# Substitutions in a nanobody against a EutP/PduV family GTP-binding protein

The target was a EutP/PduV family GTP-binding protein from Enterococcaceae, possibly a single domain of it.

Target sequence: MKKRILIVGPNQKHNILIAEAIEHTNRPIRKVANISYTDETIIVPSAYLESPWMHKHIISLQQNASKVLFLVPIPSSKKTYPPNFAHVLRVPVIGVAIYETKENRIAQQQMAKKILEEIGCTTQQVFLDLDNEEIRVFAEKIR

Starting nanobody: QVQLVESGGGLVQPGRSLRLSCAASGYTFILDLMAWYRQAPGKQRELVASINLAGRADYADSVKGRFTISRDNGKNTVYLQMNSLKPEDTAVYYCNVQTYDYWGQGTQVTVSS

The site centred on a target strand, Gln124 to Leu128, and two helices, one carrying Arg105, Gln109 and Lys113, the other Glu134, Phe138 and Lys141. Numbering is sequential along each chain and follows no antibody scheme. None of these nanobodies was made or assayed, so all structures and binding effects are predictions.

## Design 1: Gln98Met/Thr99Ser

Gln98Met/Thr99Ser, in CDR3, reduced predicted binding relative to the starting nanobody. Met98 kept the backbone hydrogen bond to target Lys113, while Ser99 traded packing against target Thr123 and Gln124 for packing and a hydrogen bond at Gln125. Binder Leu53 also lost target Val126. Neither substitution could be blamed individually, and both were dropped.

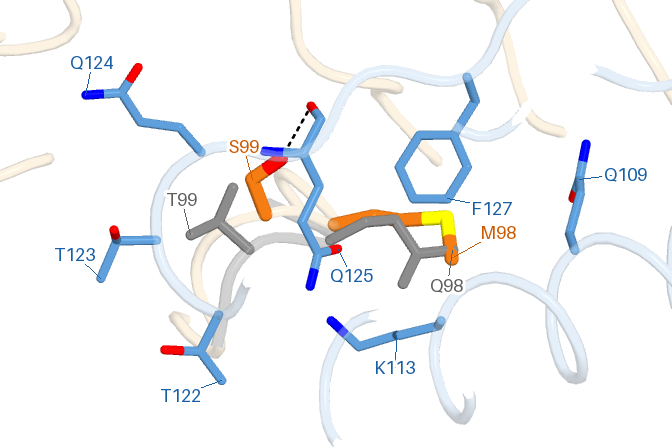
Gln98Met/Thr99Ser near Lys113, Thr123 and Gln125, with old side chains in gray, new ones in orange and target residues in blue. Here and below, any dashes link polar atoms that lie close in one sampled model; the discussion ignores those that don't recur across predictions.

## Design 2: Tyr100Arg

Tyr100Arg scored above the starting nanobody and became the best design so far. The CDR3 tyrosine had only grazed target Thr122, and arginine only grazed Thr123. However, neighbouring binder Thr99 gained a hydrogen bond to the target Gln125 backbone, so the benefit may have been indirect.

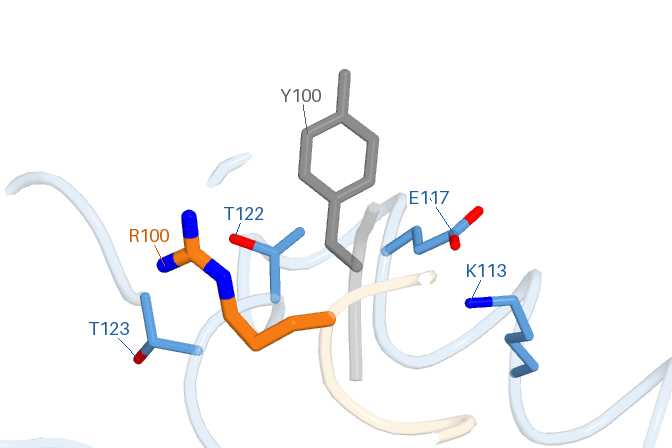
Tyr100Arg with target Thr122 and Thr123.

## Design 3: Ser50Trp

Ser50Trp scored far below design 2. The CDR2 serine had hydrogen bonded to target Gln109, whereas the tryptophan variant could not be placed reliably. A bulky indole probably did not fit where the small hydroxyl had sat.

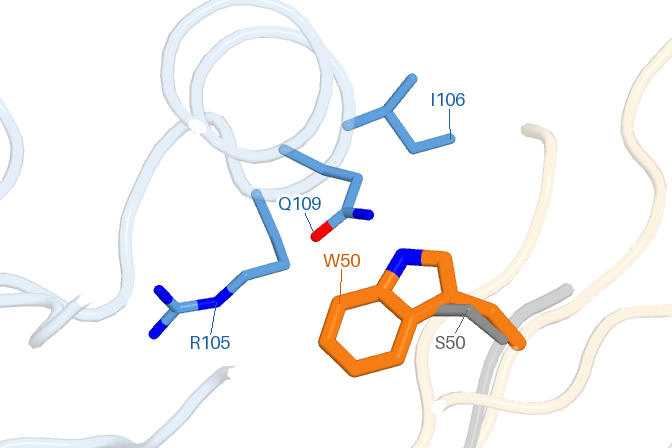
Ser50Trp with target Arg105, Ile106 and Gln109.

## Design 4: Asp101Leu

Asp101Leu gave a much poorer predicted binder than design 2. Neither side chain at this CDR3 position touched the target consistently, yet binder Leu31 lost target Val126 and binder Thr99 lost its hydrogen bond to target Gln125. The aspartate may have helped shape the loop.

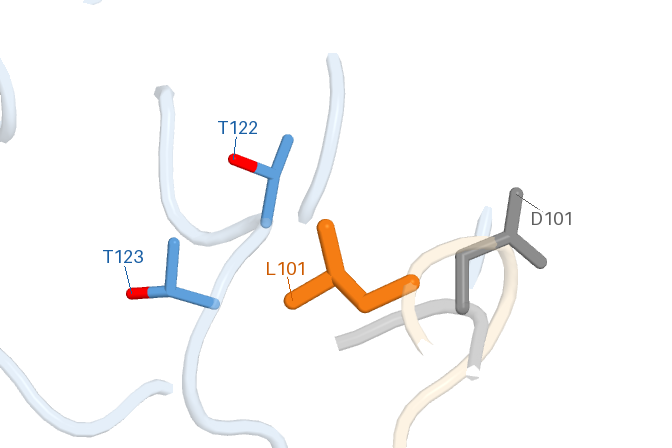
Asp101Leu near target Thr122 and Thr123, with the old binder overlaid on the new pose.

## Design 5: Gln98Phe/Thr99Ser

Gln98Phe/Thr99Ser improved predicted binding over design 2, and both substitutions were carried forward. Phe98 kept glutamine's backbone hydrogen bond to target Lys113 and its contact with Phe127, and added packing against Gln109, Gln110 and Lys113. Of threonine's contacts, Ser99 retained only the packing against target Gln125.

An aromatic ring can lie against the aliphatic stems of long polar side chains, which makes Phe98 the likelier contributor, although it was never tried alone.

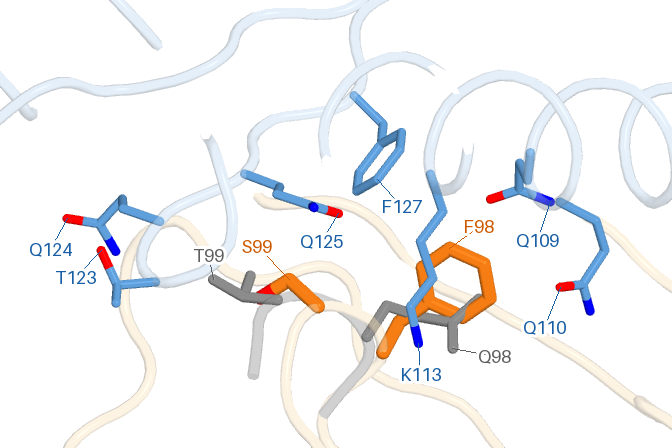
Gln98Phe/Thr99Ser with target Gln109, Gln110, Lys113, Gln125 and Phe127.

## Design 6: Leu31Arg/Ser99Ala

With Leu31Arg/Ser99Ala, predicted binding fell far below that of design 5, now the best design so far. Leu31 in CDR1 had rested against target Gln124, Val126, Lys141 and Ile142, and Ser99 against Gln125. No dependable complex emerged afterwards. Placing a positive charge in a partly hydrophobic patch beside a lysine was a plausible cause, but Ala99 may have contributed.

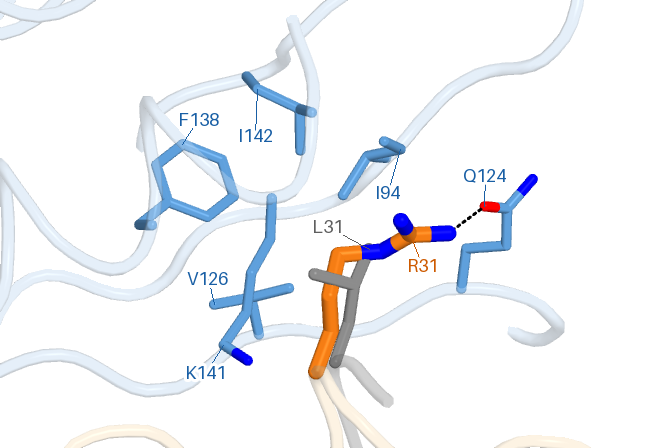
Leu31Arg with target Val126, Lys141 and Ile142.

## Design 7: Leu33Phe

The Leu33Phe variant was expected to be a much weaker binder than design 5. This CDR1 leucine had fitted against target Gln109 and Phe127, and with phenylalanine the binding mode became uncertain. The larger, rigid ring may have lacked room.

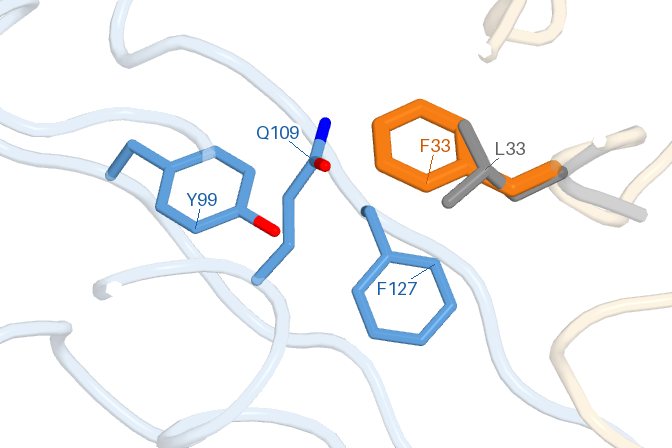
Leu33Phe with target Gln109 and Phe127.

## Design 8: Asn52Val

Asn52Val sharply reduced predicted binding compared with design 5. The CDR2 asparagine had hydrogen bonded to both target Glu134 and the Phe127 backbone. A valine side chain can make neither bond, which probably explains why the variant found no convincing placement.

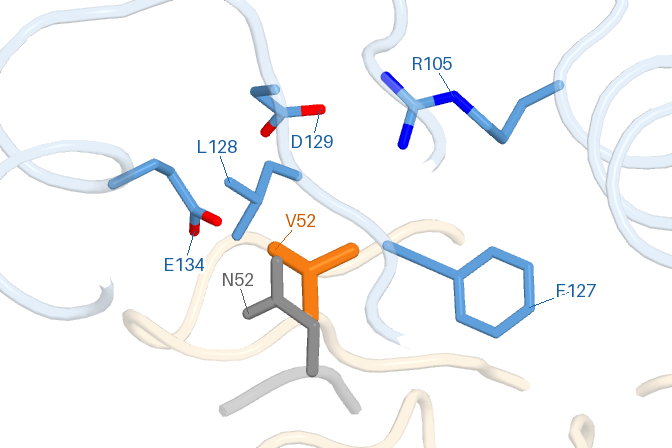
Asn52Val with target Phe127 and Glu134.

## Design 9: Arg100Thr

Arg100Thr scored below design 5. In that design, Arg100 had packed against target Thr123 and hydrogen bonded to its backbone, but the shorter threonine made no lasting contact. Binder Phe98 also lost its backbone hydrogen bond. New contacts from binder Ser99 to target Lys113 and Gln125 apparently did not compensate.

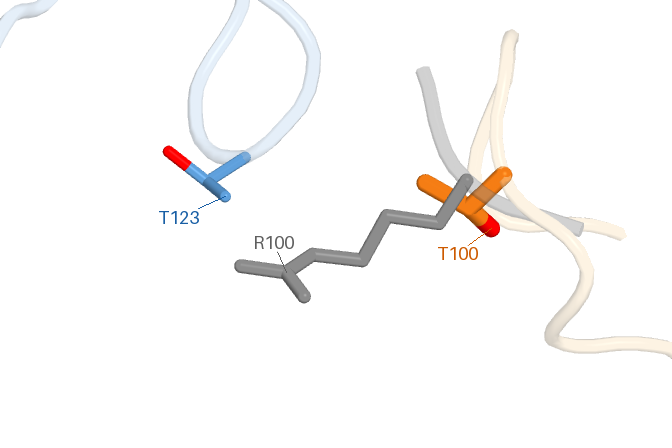
Arg100Thr with target Thr123.

## Design 10: Leu53Glu/Asp58Gln

Leu53Glu/Asp58Gln, both in CDR2, produced a far poorer predicted binder than design 5. Leu53 had covered target Val126, Leu128, Phe138 and Lys141, whereas Glu53 made only a backbone hydrogen bond to Lys141. Gln58 still touched target Arg105 but lacked aspartate's salt bridge. The lost hydrophobic packing, the lost charge pair or both could have been responsible.

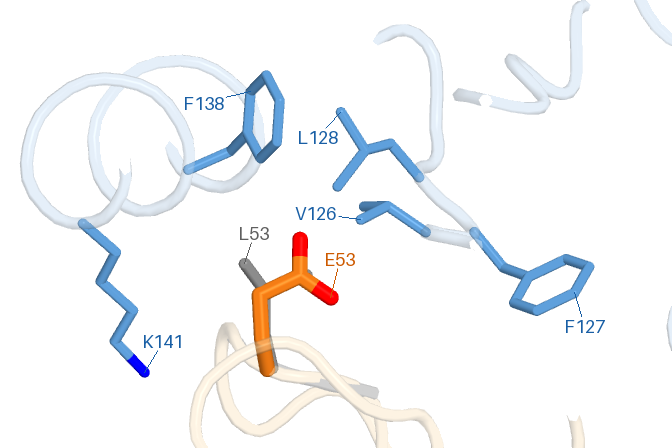
Leu53Glu with target Val126, Leu128, Phe138 and Lys141.

## Design 11: Arg56Glu

Arg56Glu greatly reduced predicted binding relative to design 5. The CDR2 arginine had formed salt bridges with target Asp129 and Glu134, while lying close to the like charge of Arg105. The glutamate variant had no trustworthy pose, plausibly because the two target acids repelled it.

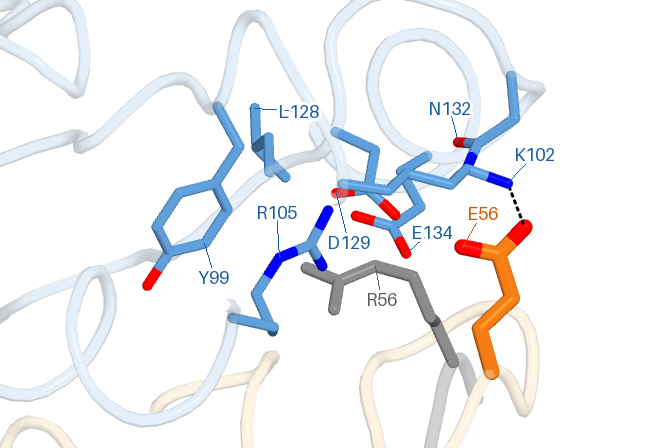
Arg56Glu with target Arg105, Asp129 and Glu134.

## Design 12: Leu53Phe/Phe98Ile

Leu53Phe/Phe98Ile was expected to bind more weakly than design 5. Phe53 stayed on the hydrophobic patch, exchanging target Lys141 for Val137. Ile98 held on to target Lys113 but gave up Gln109, Gln110 and Phe127. Binder Leu31 also shifted, gaining target Phe138 while losing Gln124 and Ile142. The smaller footprint at position 98 may have mattered, but the two effects were not separated.

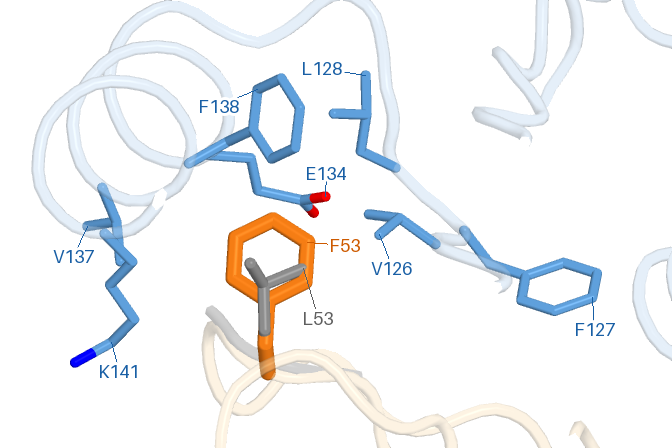
Leu53Phe with target Val126, Leu128, Val137 and Phe138.

## Design 13: Leu31Ala

Leu31Ala scored far below design 5. Alanine kept none of leucine's contacts with target Gln124, Val126, Lys141 and Ile142. Binder Asp32 gained contacts on the target strand, but binder Leu53 lost target Val126 and Phe138, and binder Asp58 lost its salt bridge. This suggested that leucine's bulk helped seat the wider interface.

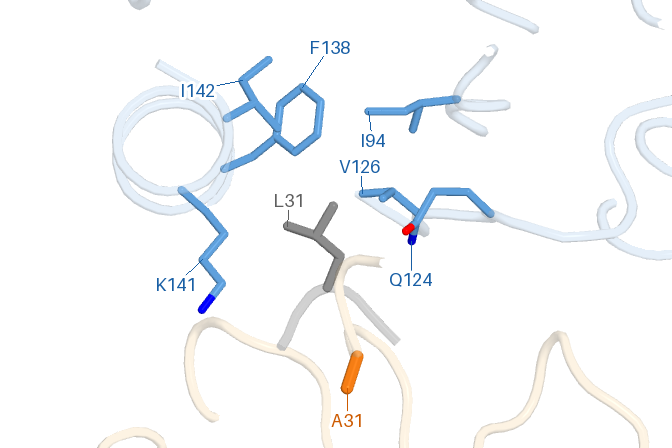
Leu31Ala with target Gln124, Val126, Lys141 and Ile142.

## Design 14: Arg56Val

Arg56Val was a better predicted binder than design 5 and became the best design so far. Valine gave up the salt bridges to target Asp129 and Glu134 and simply packed against Glu134. Relief of the repulsion from target Arg105 may have outweighed that loss. Unlike glutamate, a neutral side chain would conflict with neither charge on this mixed surface.

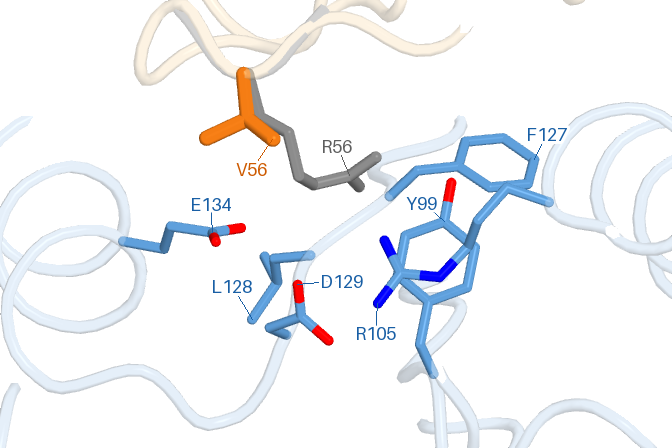
Arg56Val with target Arg105, Asp129 and Glu134.

## Design 15: Ser99Arg

Predicted binding with Ser99Arg was much reduced from design 14. Arginine kept serine's contact with target Gln125 and also reached Thr123, hydrogen bonding to its backbone. Binder Arg100 lost its own bond to that backbone, and framework Leu47 lost target Gln110. The adjacent arginines may have competed for one partner.

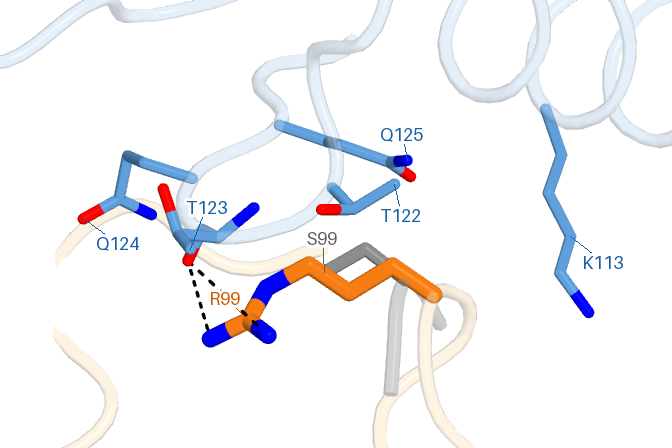
Ser99Arg with target Thr123 and Gln125.

## Design 16: Asp32Ala/Leu53His

Asp32Ala/Leu53His scored far below design 14. Position 32 in CDR1 only skimmed the target before and after. His53 kept leucine's packing, added target Leu128 and hydrogen bonded with Glu134 and Lys141. Elsewhere, binder Asp58 and Phe98 lost their hydrogen bonds to target Gln109 and Lys113, respectively. The cost could have come from a polar ring on a hydrophobic patch or from removing the aspartate.

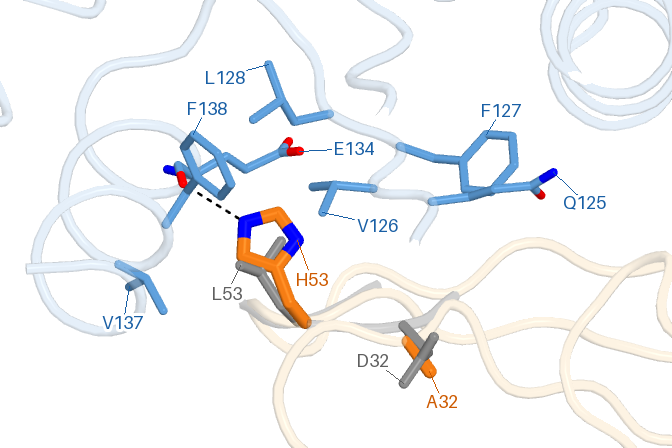
Asp32Ala/Leu53His with target Gln125, Val126, Glu134 and Phe138.

## Design 17: Asp32Asn

Asp32Asn was expected to give a far weaker binder than design 14. Asp32 had merely brushed target Gln124 and Gln125, yet the variant could not be positioned with confidence. The contacts did not explain this, though the carboxylate may have supported the loop's conformation.

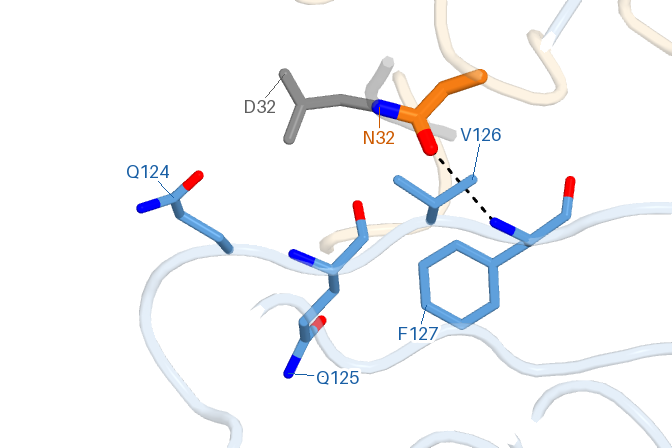
Asp32Asn with target Gln124 and Gln125.

## Design 18: Ser99Asn

Ser99Asn was a poorer predicted binder than design 14. Where serine had just packed against target Gln125, asparagine hydrogen bonded to Glu117 and Gln125 and touched Lys113. Binder Leu53 gained target Leu128, but binder Leu33, Leu47 and Leu53 lost target Gln109, Gln110 and Val126, respectively. The new bonds may have come at the expense of the overall fit.

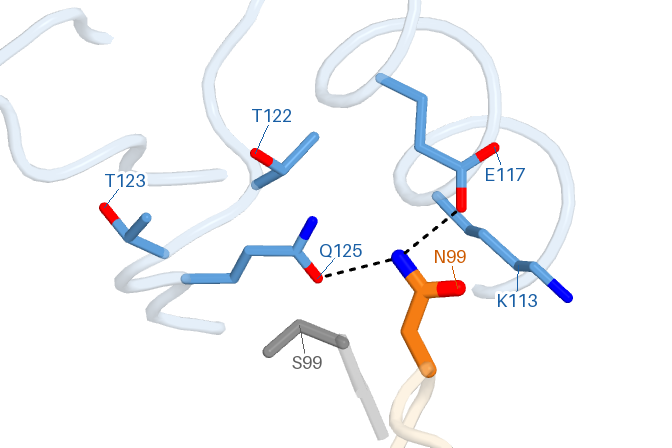
Ser99Asn with target Lys113, Glu117 and Gln125.

## What this target wants from a binder

The overall best was design 14, Arg56Val/Gln98Phe/Thr99Ser/Tyr100Arg, a far better predicted binder than the starting nanobody, with a confidently modelled interface.

Final sequence: QVQLVESGGGLVQPGRSLRLSCAASGYTFILDLMAWYRQAPGKQRELVASINLAGVADYADSVKGRFTISRDNGKNTVYLQMNSLKPEDTAVYYCNVFSRDYWGQGTQVTVSS

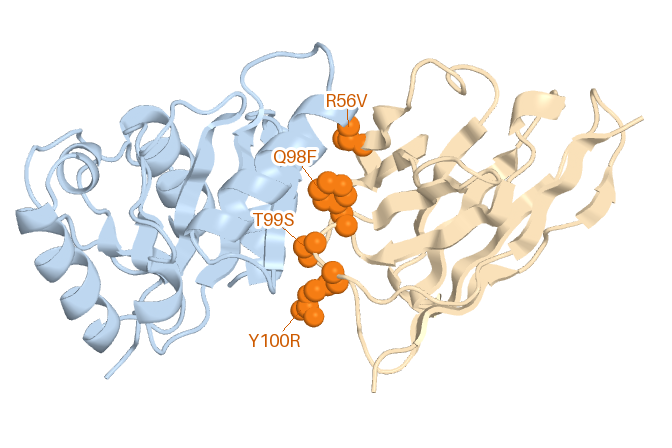
The final complex, with the target in pale blue, the binder in pale orange and the side chains of Arg56Val/Gln98Phe/Thr99Ser/Tyr100Arg as orange spheres.

The predictions favored leucines at binder positions 31 and 53 over the hydrophobic patch around target Val126, with binder Asn52 hydrogen bonding to target Glu134 and the Phe127 backbone. At binder position 56, amid mixed target charges, neutral valine was preferred to arginine or glutamate. In CDR3, the favored combination was aromatic Phe98 against the target helix and Phe127, a small Ser99, and a long Arg100 reaching the target Thr123 backbone.

The predictions argued against added bulk at binder positions 33 and 50, shortening Leu31, and replacing Ser99 with arginine or asparagine. Charged or polar replacements at 31 and 53 also looked unfavorable, though they were tried only in pairs. Binder Asp32 and Asp101 were best left alone despite making little or no contact with the target.